# A nanobody against a TACO1/YebC-like domain

The surface our nanobody covers is a largely hydrophobic helical face, together with part of another helix and the neighbouring loops. It belongs to a TACO1/YebC-like N-terminal domain-containing protein from Flavobacteriales.

Target sequence: MGRAFEFRKARKLKRWSTMAKTFTRIGKDIVVAVKEGGPNPESNSRLRAIIQNAKSANMPKENILRAIKNASEKIMIILKKLLLKVMDRME

Starting nanobody: QVQLQESGGGSVQAGGSLTLSCAASGYTFSTYAMGWFRQAPGKENEGVAAIAPRKGLITYADSVKGRFTISRDNAKDTVYLRMNSLKPEDTAIYYCASLRFRGLSDVTIDYWGQGTQVTVSS

Computed backbone of the complex, before any changes:
Amino acid sequence: MGRAFEFRKARKLKRWSTMAKTFTRIGKDIVVAVKEGGPNPESNSRLRAIIQNAKSANMPKENILRAIKNASEKIMIILKKLLLKVMDRME
Amino acid sequence: QVQLQESGGGSVQAGGSLTLSCAASGYTFSTYAMGWFRQAPGKENEGVAAIAPRKGLITYADSVKGRFTISRDNAKDTVYLRMNSLKPEDTAIYYCASLRFRGLSDVTIDYWGQGTQVTVSS
């Protein structure tokens, strides 16, 4: 009985690892799309395409929405840090 | 080649309003974030506002939040700064700048405008 259980456990762990890698790649794609076209799928066709890929990969809707929100927050933080720097204008 | 030209500067009384424009040419405006910066005499250059390449992601310096509004029109290759409730401490030369994201975590300034003077009298 131990051999059949161990086989199913190994398959489950591999499937989980593949899914986590896919969700990580989708998350990075979402950041790029939000950076270029904003966080609203209605006005961002690249983001719409990535959301469809995420759904096809069985990414939960909650995770998709959270990734978009996190991308927006990251981009705003990057821009705010630039505003806070003391910068010399080339003149 | 690349040009950023500010306009709309001038003199106003405290509490007044001005709208600055920055017309861009010579590059693909819609792929760049844009920023407004200012420098008063004897002071450090400071960031005022920034807007991502598309509408919807905007940040402001704390000193202007609620009074200034940044916007952009990608069809006209123009970024705007509407300034309300102006104070004497807003007196500065205002510059627009083109901002390029570097990878996933950084942003740099590729191009600067020529500057436009804003003077706010008490």

Residues are numbered sequentially along each chain, without an antibody numbering scheme. Every structure here is computed, and every change in binding reflects a model's assessment of the interface, not a measurement.

At the start, the binder's CDR2 and CDR3 loops cover target I75, M76, I78, L79, L82 and L83 and reach across to K35 and G37. Its framework also meets target K80, L82, L83 and the loop from V86 to R89. Each round mutates the best design so far, which we call the parent.

## A50M/F101W

How would you characterise the impact of A50M/F101W on the bound state? It is predicted to be greatly destabilised.

In the parent, A50 in CDR2 rests against target L79 and L83, while F101 in CDR3 lies among target K35, I75, I78 and L79. The variant yields no reliable pose. Both replacements are larger, so crowding is plausible, but we cannot tell which matters more. We keep the starting design.

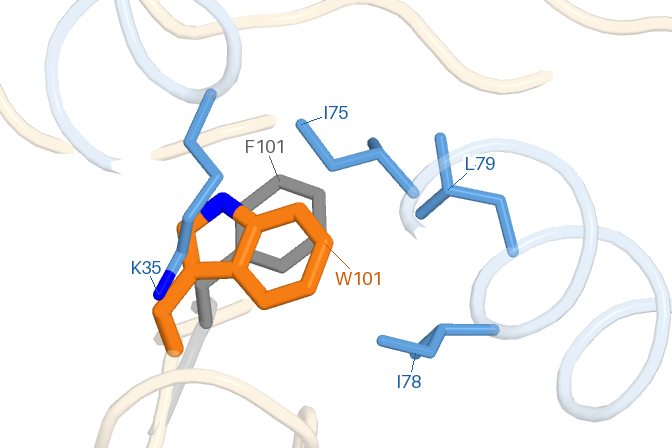
F101W beside target K35, I75, I78 and L79, with the old side chain gray, the new one orange and target residues blue. These views use one predicted model apiece and draw its polar contacts as dashes; the description keeps to bonds found in a majority of the models.

## T59L

Does binding get worse or better with T59L? Much worse, most likely.

T59 in CDR2 sits against target L79, K80 and L83. Leucine might seem suited to such hydrophobic company, yet the model cannot place this variant with confidence. Threonine's compact shape or its hydroxyl may matter here, and it stays.

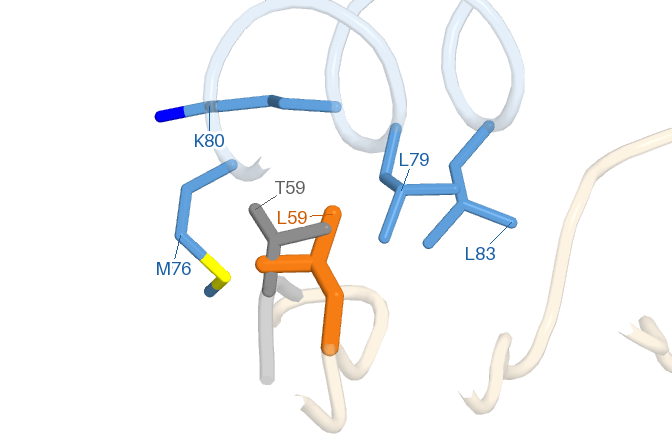
T59L with target M76, L79, K80 and L83.

## A52G/D106S

Is A52G/D106S predicted to be the better binder? Yes, it is predicted to improve on the parent.

A52 in CDR2 only grazes target K35 and L79, and glycine makes no lasting contact. D106 in CDR3 brushes target I78 and K85, whereas serine brushes just I78.

The gains lie elsewhere: binder P53 meets target E36, R54 hydrogen-bonds to that residue's backbone, and L104 reaches target V31. Binder A50 loses target L83, T59 loses K80, and G103 loses its backbone hydrogen bond to K35. The loops may be settling differently, though neither mutation can be credited alone. Both are carried forward.

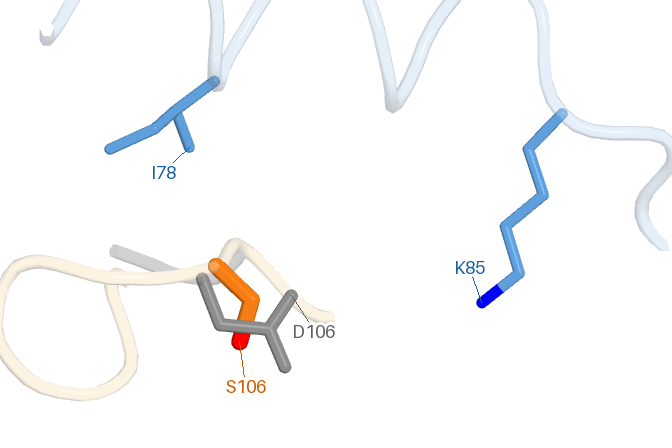
D106S with target I78 and K85.

## P53I/F101P

What does P53I/F101P do to the bound state? The prediction is a severe destabilisation.

The parent's P53 in CDR2 touches target E36, and F101 covers target K35, I75, I78 and L79. No trustworthy pose emerges for the variant. Removing one proline and introducing another could reshape both loops, and the aromatic ring is gone too. The parent stands.

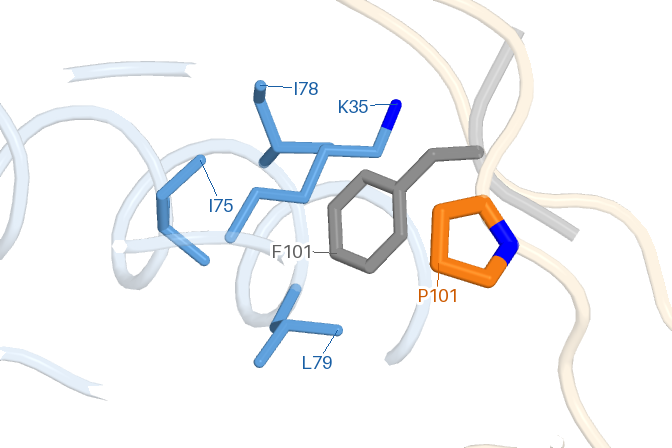
F101P with target K35, I75, I78 and L79.

## R54T/T59I

Is binding likely to be worse or better with R54T/T59I? Far worse, according to the model.

Threonine at CDR2 position 54 keeps arginine's hydrogen bond to the target E36 backbone. I59 adds target M76 and K80 to the L79 and L83 that threonine touches. Binder I109 gains target L82, while L104 loses V32 and K35.

These contacts do not readily explain so large a drop. The T59L result casts suspicion on position 59, but this pair cannot settle it, and we keep neither mutation.

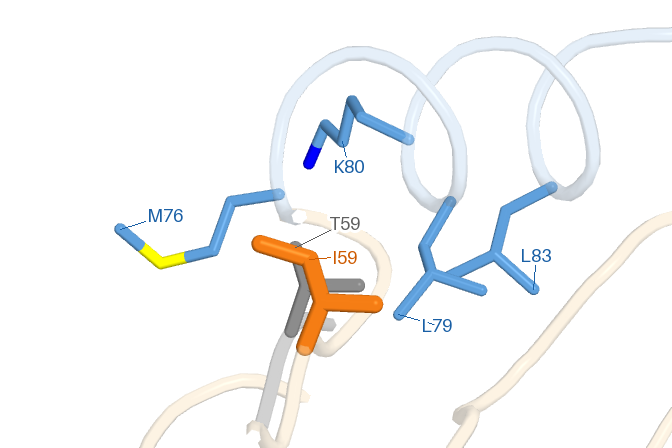
T59I with target M76, L79, K80 and L83.

## G103L

Should we expect G103L to be the better binder? No, it is predicted to be worse.

G103 in CDR3 lightly touches target K35, and leucine finds no stable partner. Binder L104 comes away from target V32 and K35, and R54 loses its hydrogen bond to the E36 backbone. Glycine may permit a loop shape that leucine resists, so it remains.

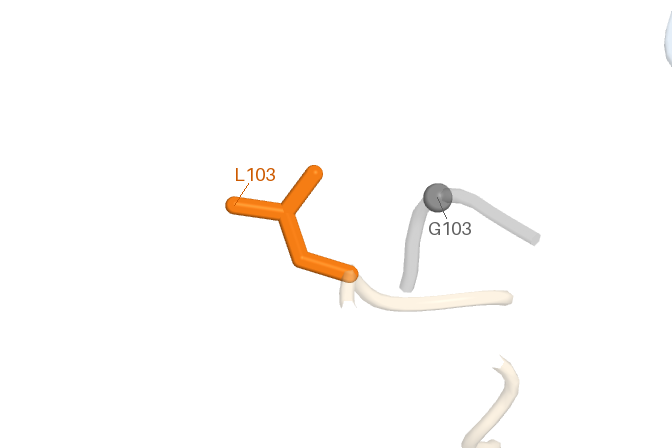
G103L, with no target residue close enough to be drawn.

## G52I

How does the bound state respond to G52I? It is predicted to be stabilised.

Where glycine has no consistent contact, isoleucine rests on target K35 and G37. Binder R54 now bonds to target E36 backbone to backbone and also hydrogen-bonds to target N44. Binder L104 trades its packing on target K35 for a backbone hydrogen bond to K74.

Lysine's long hydrocarbon stem can support a nonpolar neighbour, so isoleucine probably fills useful space at the end of this helix. It joins the parent.

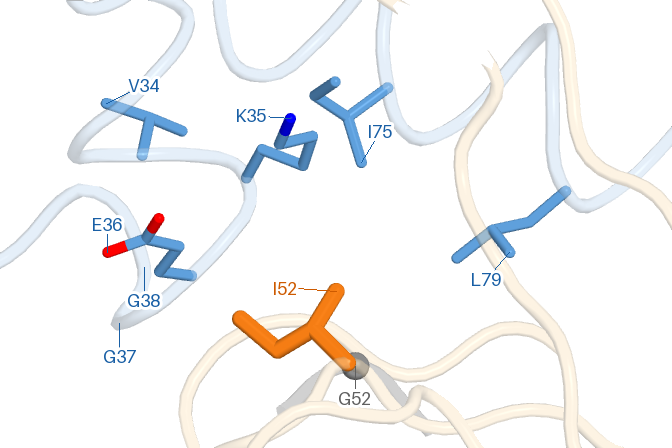
G52I with target V34, K35, E36, G37, G38, I75 and L79.

## R54H/I58W

Does R54H/I58W make binding worse or better? Better, most likely.

R54 touches target E36 and G37, with hydrogen bonds to E36 and N44. Histidine concentrates on target G37, lying against it and hydrogen-bonding to its backbone. At CDR2 position 58, tryptophan only skims target M76, as isoleucine does.

Binder V107 gains target L79, while I52 loses G37, P53 loses E36 and L57 loses P39. The contacts offer no clear reason for the improvement, and both mutations go forward together.

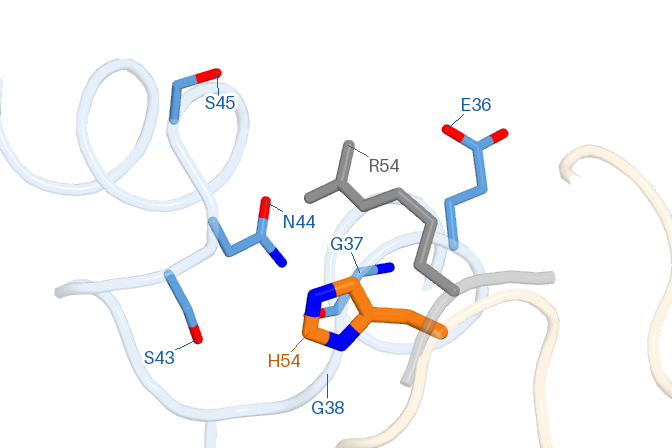
R54H with target E36, G37, G38, S43, N44 and S45.

## H54S

Is H54S predicted to bind better? No, the prediction is comparable.

Serine preserves histidine's packing and hydrogen bond at target G37 and adds a bond to the E36 backbone, while binder I52 regains target G37. Exposed backbone can apparently be served by either polar side chain. With no clear advantage to serine, histidine stays.

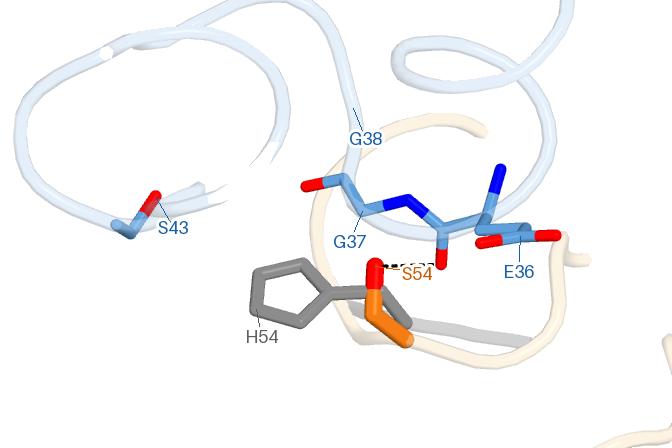
H54S with target E36, G37, G38 and S43.

## A50K

What is the impact of A50K on the bound state? In the model, it is strongly destabilised.

The parent's A50 lies against target L79, and with lysine there is no dependable pose. A long, charged side chain probably fits poorly against this leucine-rich face. A shortage of room would also fit the earlier A50M/F101W result. Alanine is retained.

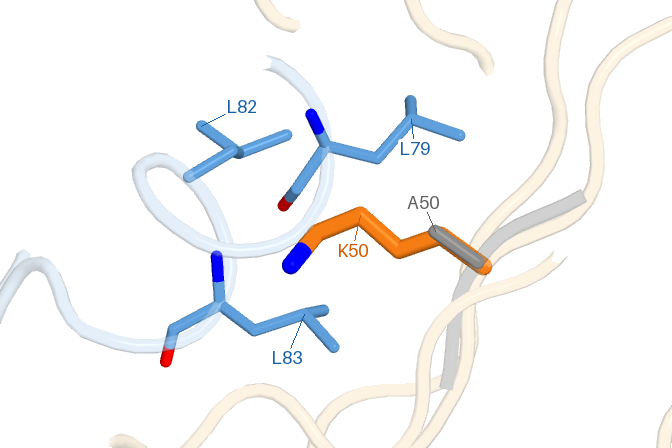
A50K laid onto the parent's pose, with target L79, L82 and L83.

## I52Q/T59Y

Would you expect worse or better binding from I52Q/T59Y? The model expects much worse.

Q52 keeps isoleucine's contact with target K35, adds I75, and hydrogen-bonds to the backbone of V34 and K35. Y59 keeps target K80 but exchanges L79 for L83.

Meanwhile, binder H54 loses its hydrogen bond to target G37, and target K80 loses both its hydrogen bond to the binder's Y60 backbone and its salt bridge with D62. Tyrosine's bulk may disturb those neighbours, although glutamine could share the blame. The parent is unchanged.

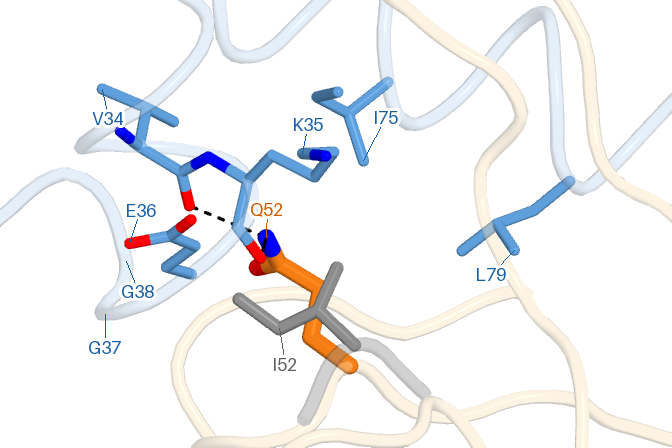
I52Q with target V34, K35, E36, G37, G38, I75 and L79.

## L99S/L104I

Does L99S/L104I come out as the better binder? No, it is predicted to be far worse.

Both positions are in CDR3. Serine still touches target L82, but offers less hydrophobic surface than L99. Position 104 leaves target V31 and V32 for K74. Binder F37 also loses target L82, and binder E44 loses V86, despite some new contacts from CDR2. Poorer coverage of either helix could be responsible, and both leucines stay.

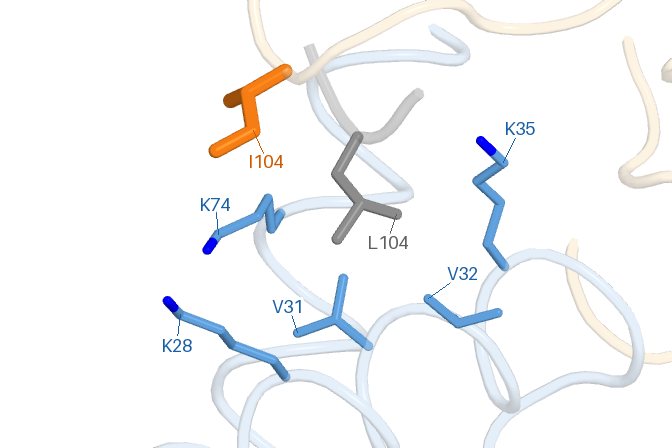
L104I with target K28, V31, V32, K35 and K74.

## I52N/L99F

How would you describe the bound state after I52N/L99F? It is predicted to be heavily destabilised.

Unlike I52, which rests on target K35, asparagine merely brushes V34, K35, G38 and L79. F99 keeps leucine's contact with target L82. Binder H54 loses its hydrogen bond to target G37, binder F37 loses L83, and T59 shifts from K80 to L83. Looser packing at 52 and extra bulk at 99 are both possible causes. We adopt neither.

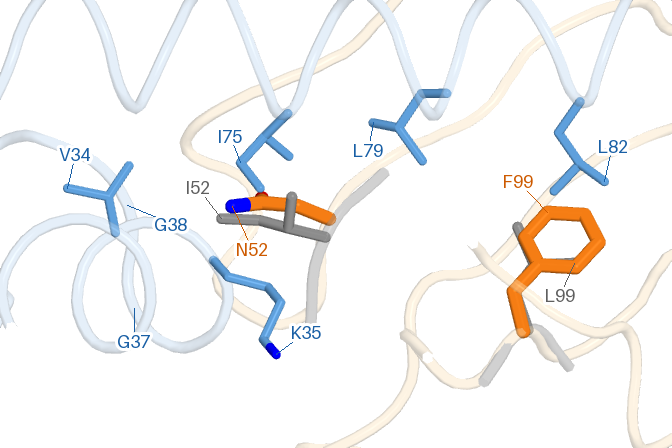
I52N/L99F with target V34, K35, G37, G38, I75, L79 and L82.

## L99I

Does binding get worse or better with L99I? Most likely neither.

Isoleucine sits against target L82 just as leucine does. Binder I52 loses target K35, F101 loses I78 and V107 loses L79, without evident cost. An aliphatic side chain of the same size seems sufficient, and the parent keeps leucine.

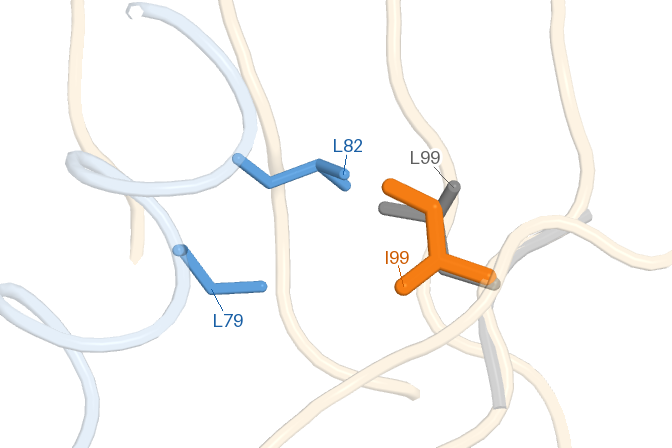
L99I with target L79 and L82.

## L99F

Is L99F on its own predicted to be the better binder? No, it is predicted to bind less well.

The ring touches target L79 as well as L82, and binder G103 recovers its backbone hydrogen bond to target K35. However, binder F37 loses target L83, T59 loses K80 and V107 loses I78. Phenylalanine may be pushing its neighbours off the helix, and it is set aside. The drop is smaller than with I52N/L99F, suggesting that asparagine adds its own penalty.

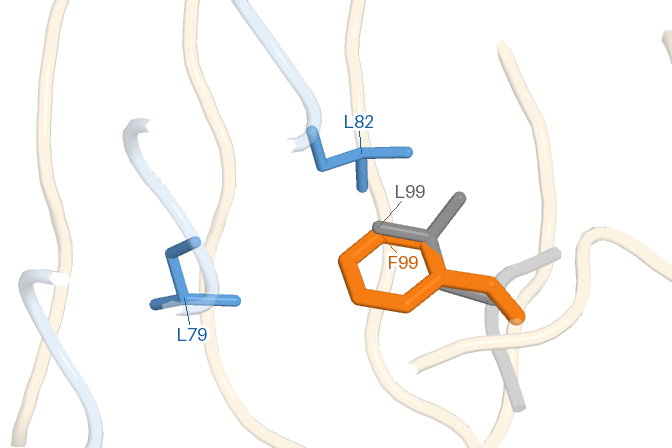
L99F with target L79 and L82.

## F101V/L104Q

What happens to the bound state with F101V/L104Q? It is predicted to be sharply destabilised.

V101 keeps target K35 but no longer reaches I75, I78 or L79. Q104 holds target V31 and lets go of V32. Binder V107 also loses target L79, and W112 loses M87. Both mutations reduce hydrophobic coverage, which probably explains the decline, though their shares are unknown. The parent stands.

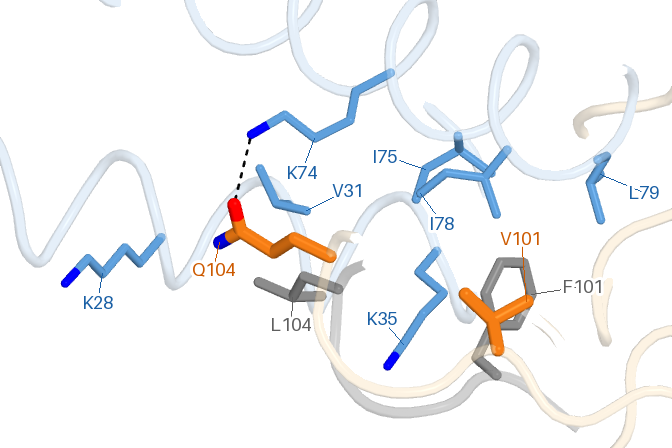
F101V/L104Q with target K28, V31, K35, K74, I75, I78 and L79.

## F101L

Is binding worse or better with F101L? Worse, most likely.

Leucine, like valine, retains target K35 but gives up I75, I78 and L79. Binder F37 loses target L83, I52 loses K35 and L104 loses V32. Hydrophobicity alone seems insufficient: phenylalanine apparently has the shape to span both helices, and we keep it.

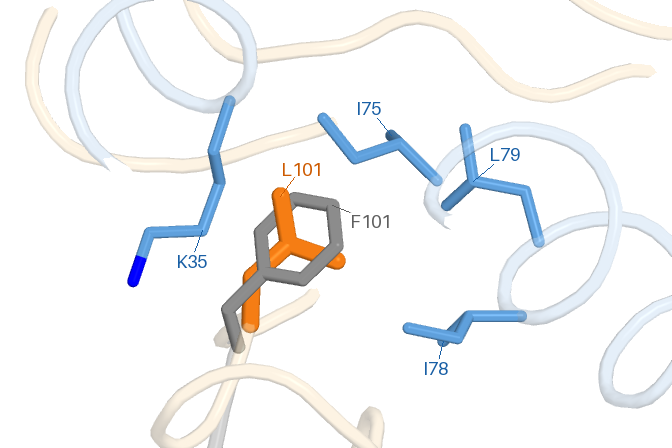
F101L with target K35, I75, I78 and L79.

## The resulting design

The best design carries A52I (by way of glycine), R54H, I58W and D106S. It is predicted to bind far better than the start, with a confidently modelled interface.

Final sequence: QVQLQESGGGSVQAGGSLTLSCAASGYTFSTYAMGWFRQAPGKENEGVAAIIPHKGLWTYADSVKGRFTISRDNAKDTVYLRMNSLKPEDTAIYYCASLRFRGLSSVTIDYWGQGTQVTVSS

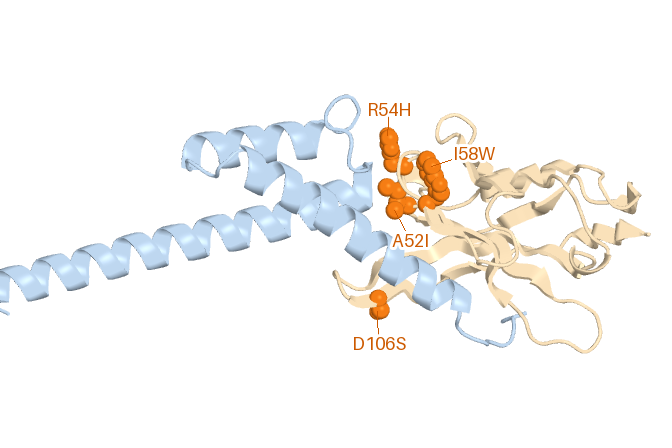
The final complex, with the target pale blue, the binder pale orange and side chains that differ from the start as orange spheres.

## What this target wants from a binder

The predictions favor closely fitted hydrophobic coverage of the target helix from I75 to L83. Binder F101 bridges that helix and target K35, while leucine or isoleucine at 99 covers target L82, supported by binder F37, V107 and I109. Small residues, A50 and T59, appear to suit the area around target L79. Beside them, binder Y60 and D62 hold target K80 through a backbone hydrogen bond and a salt bridge, and W112 covers the target's M87, R89 and M90.

Along the other helix, the predictions favor isoleucine at binder position 52 against target K35, and histidine or serine at 54 for the backbone of target G37. They also favor keeping G103 beside L104, which covers target V31 and V32. W58 and S106 make little contact, and their individual value is untested.

The changes to avoid, by these predictions, are lysine at 50, leucine at 59, 101 or 103, and phenylalanine at 99. Other large residues at 50 or 59, other replacements at 101 or 104, and polar residues at 52 or 99 are also suspect, though they appear only in pairs. Throughout, an added contact is a poor guide unless the neighbouring contacts are considered too.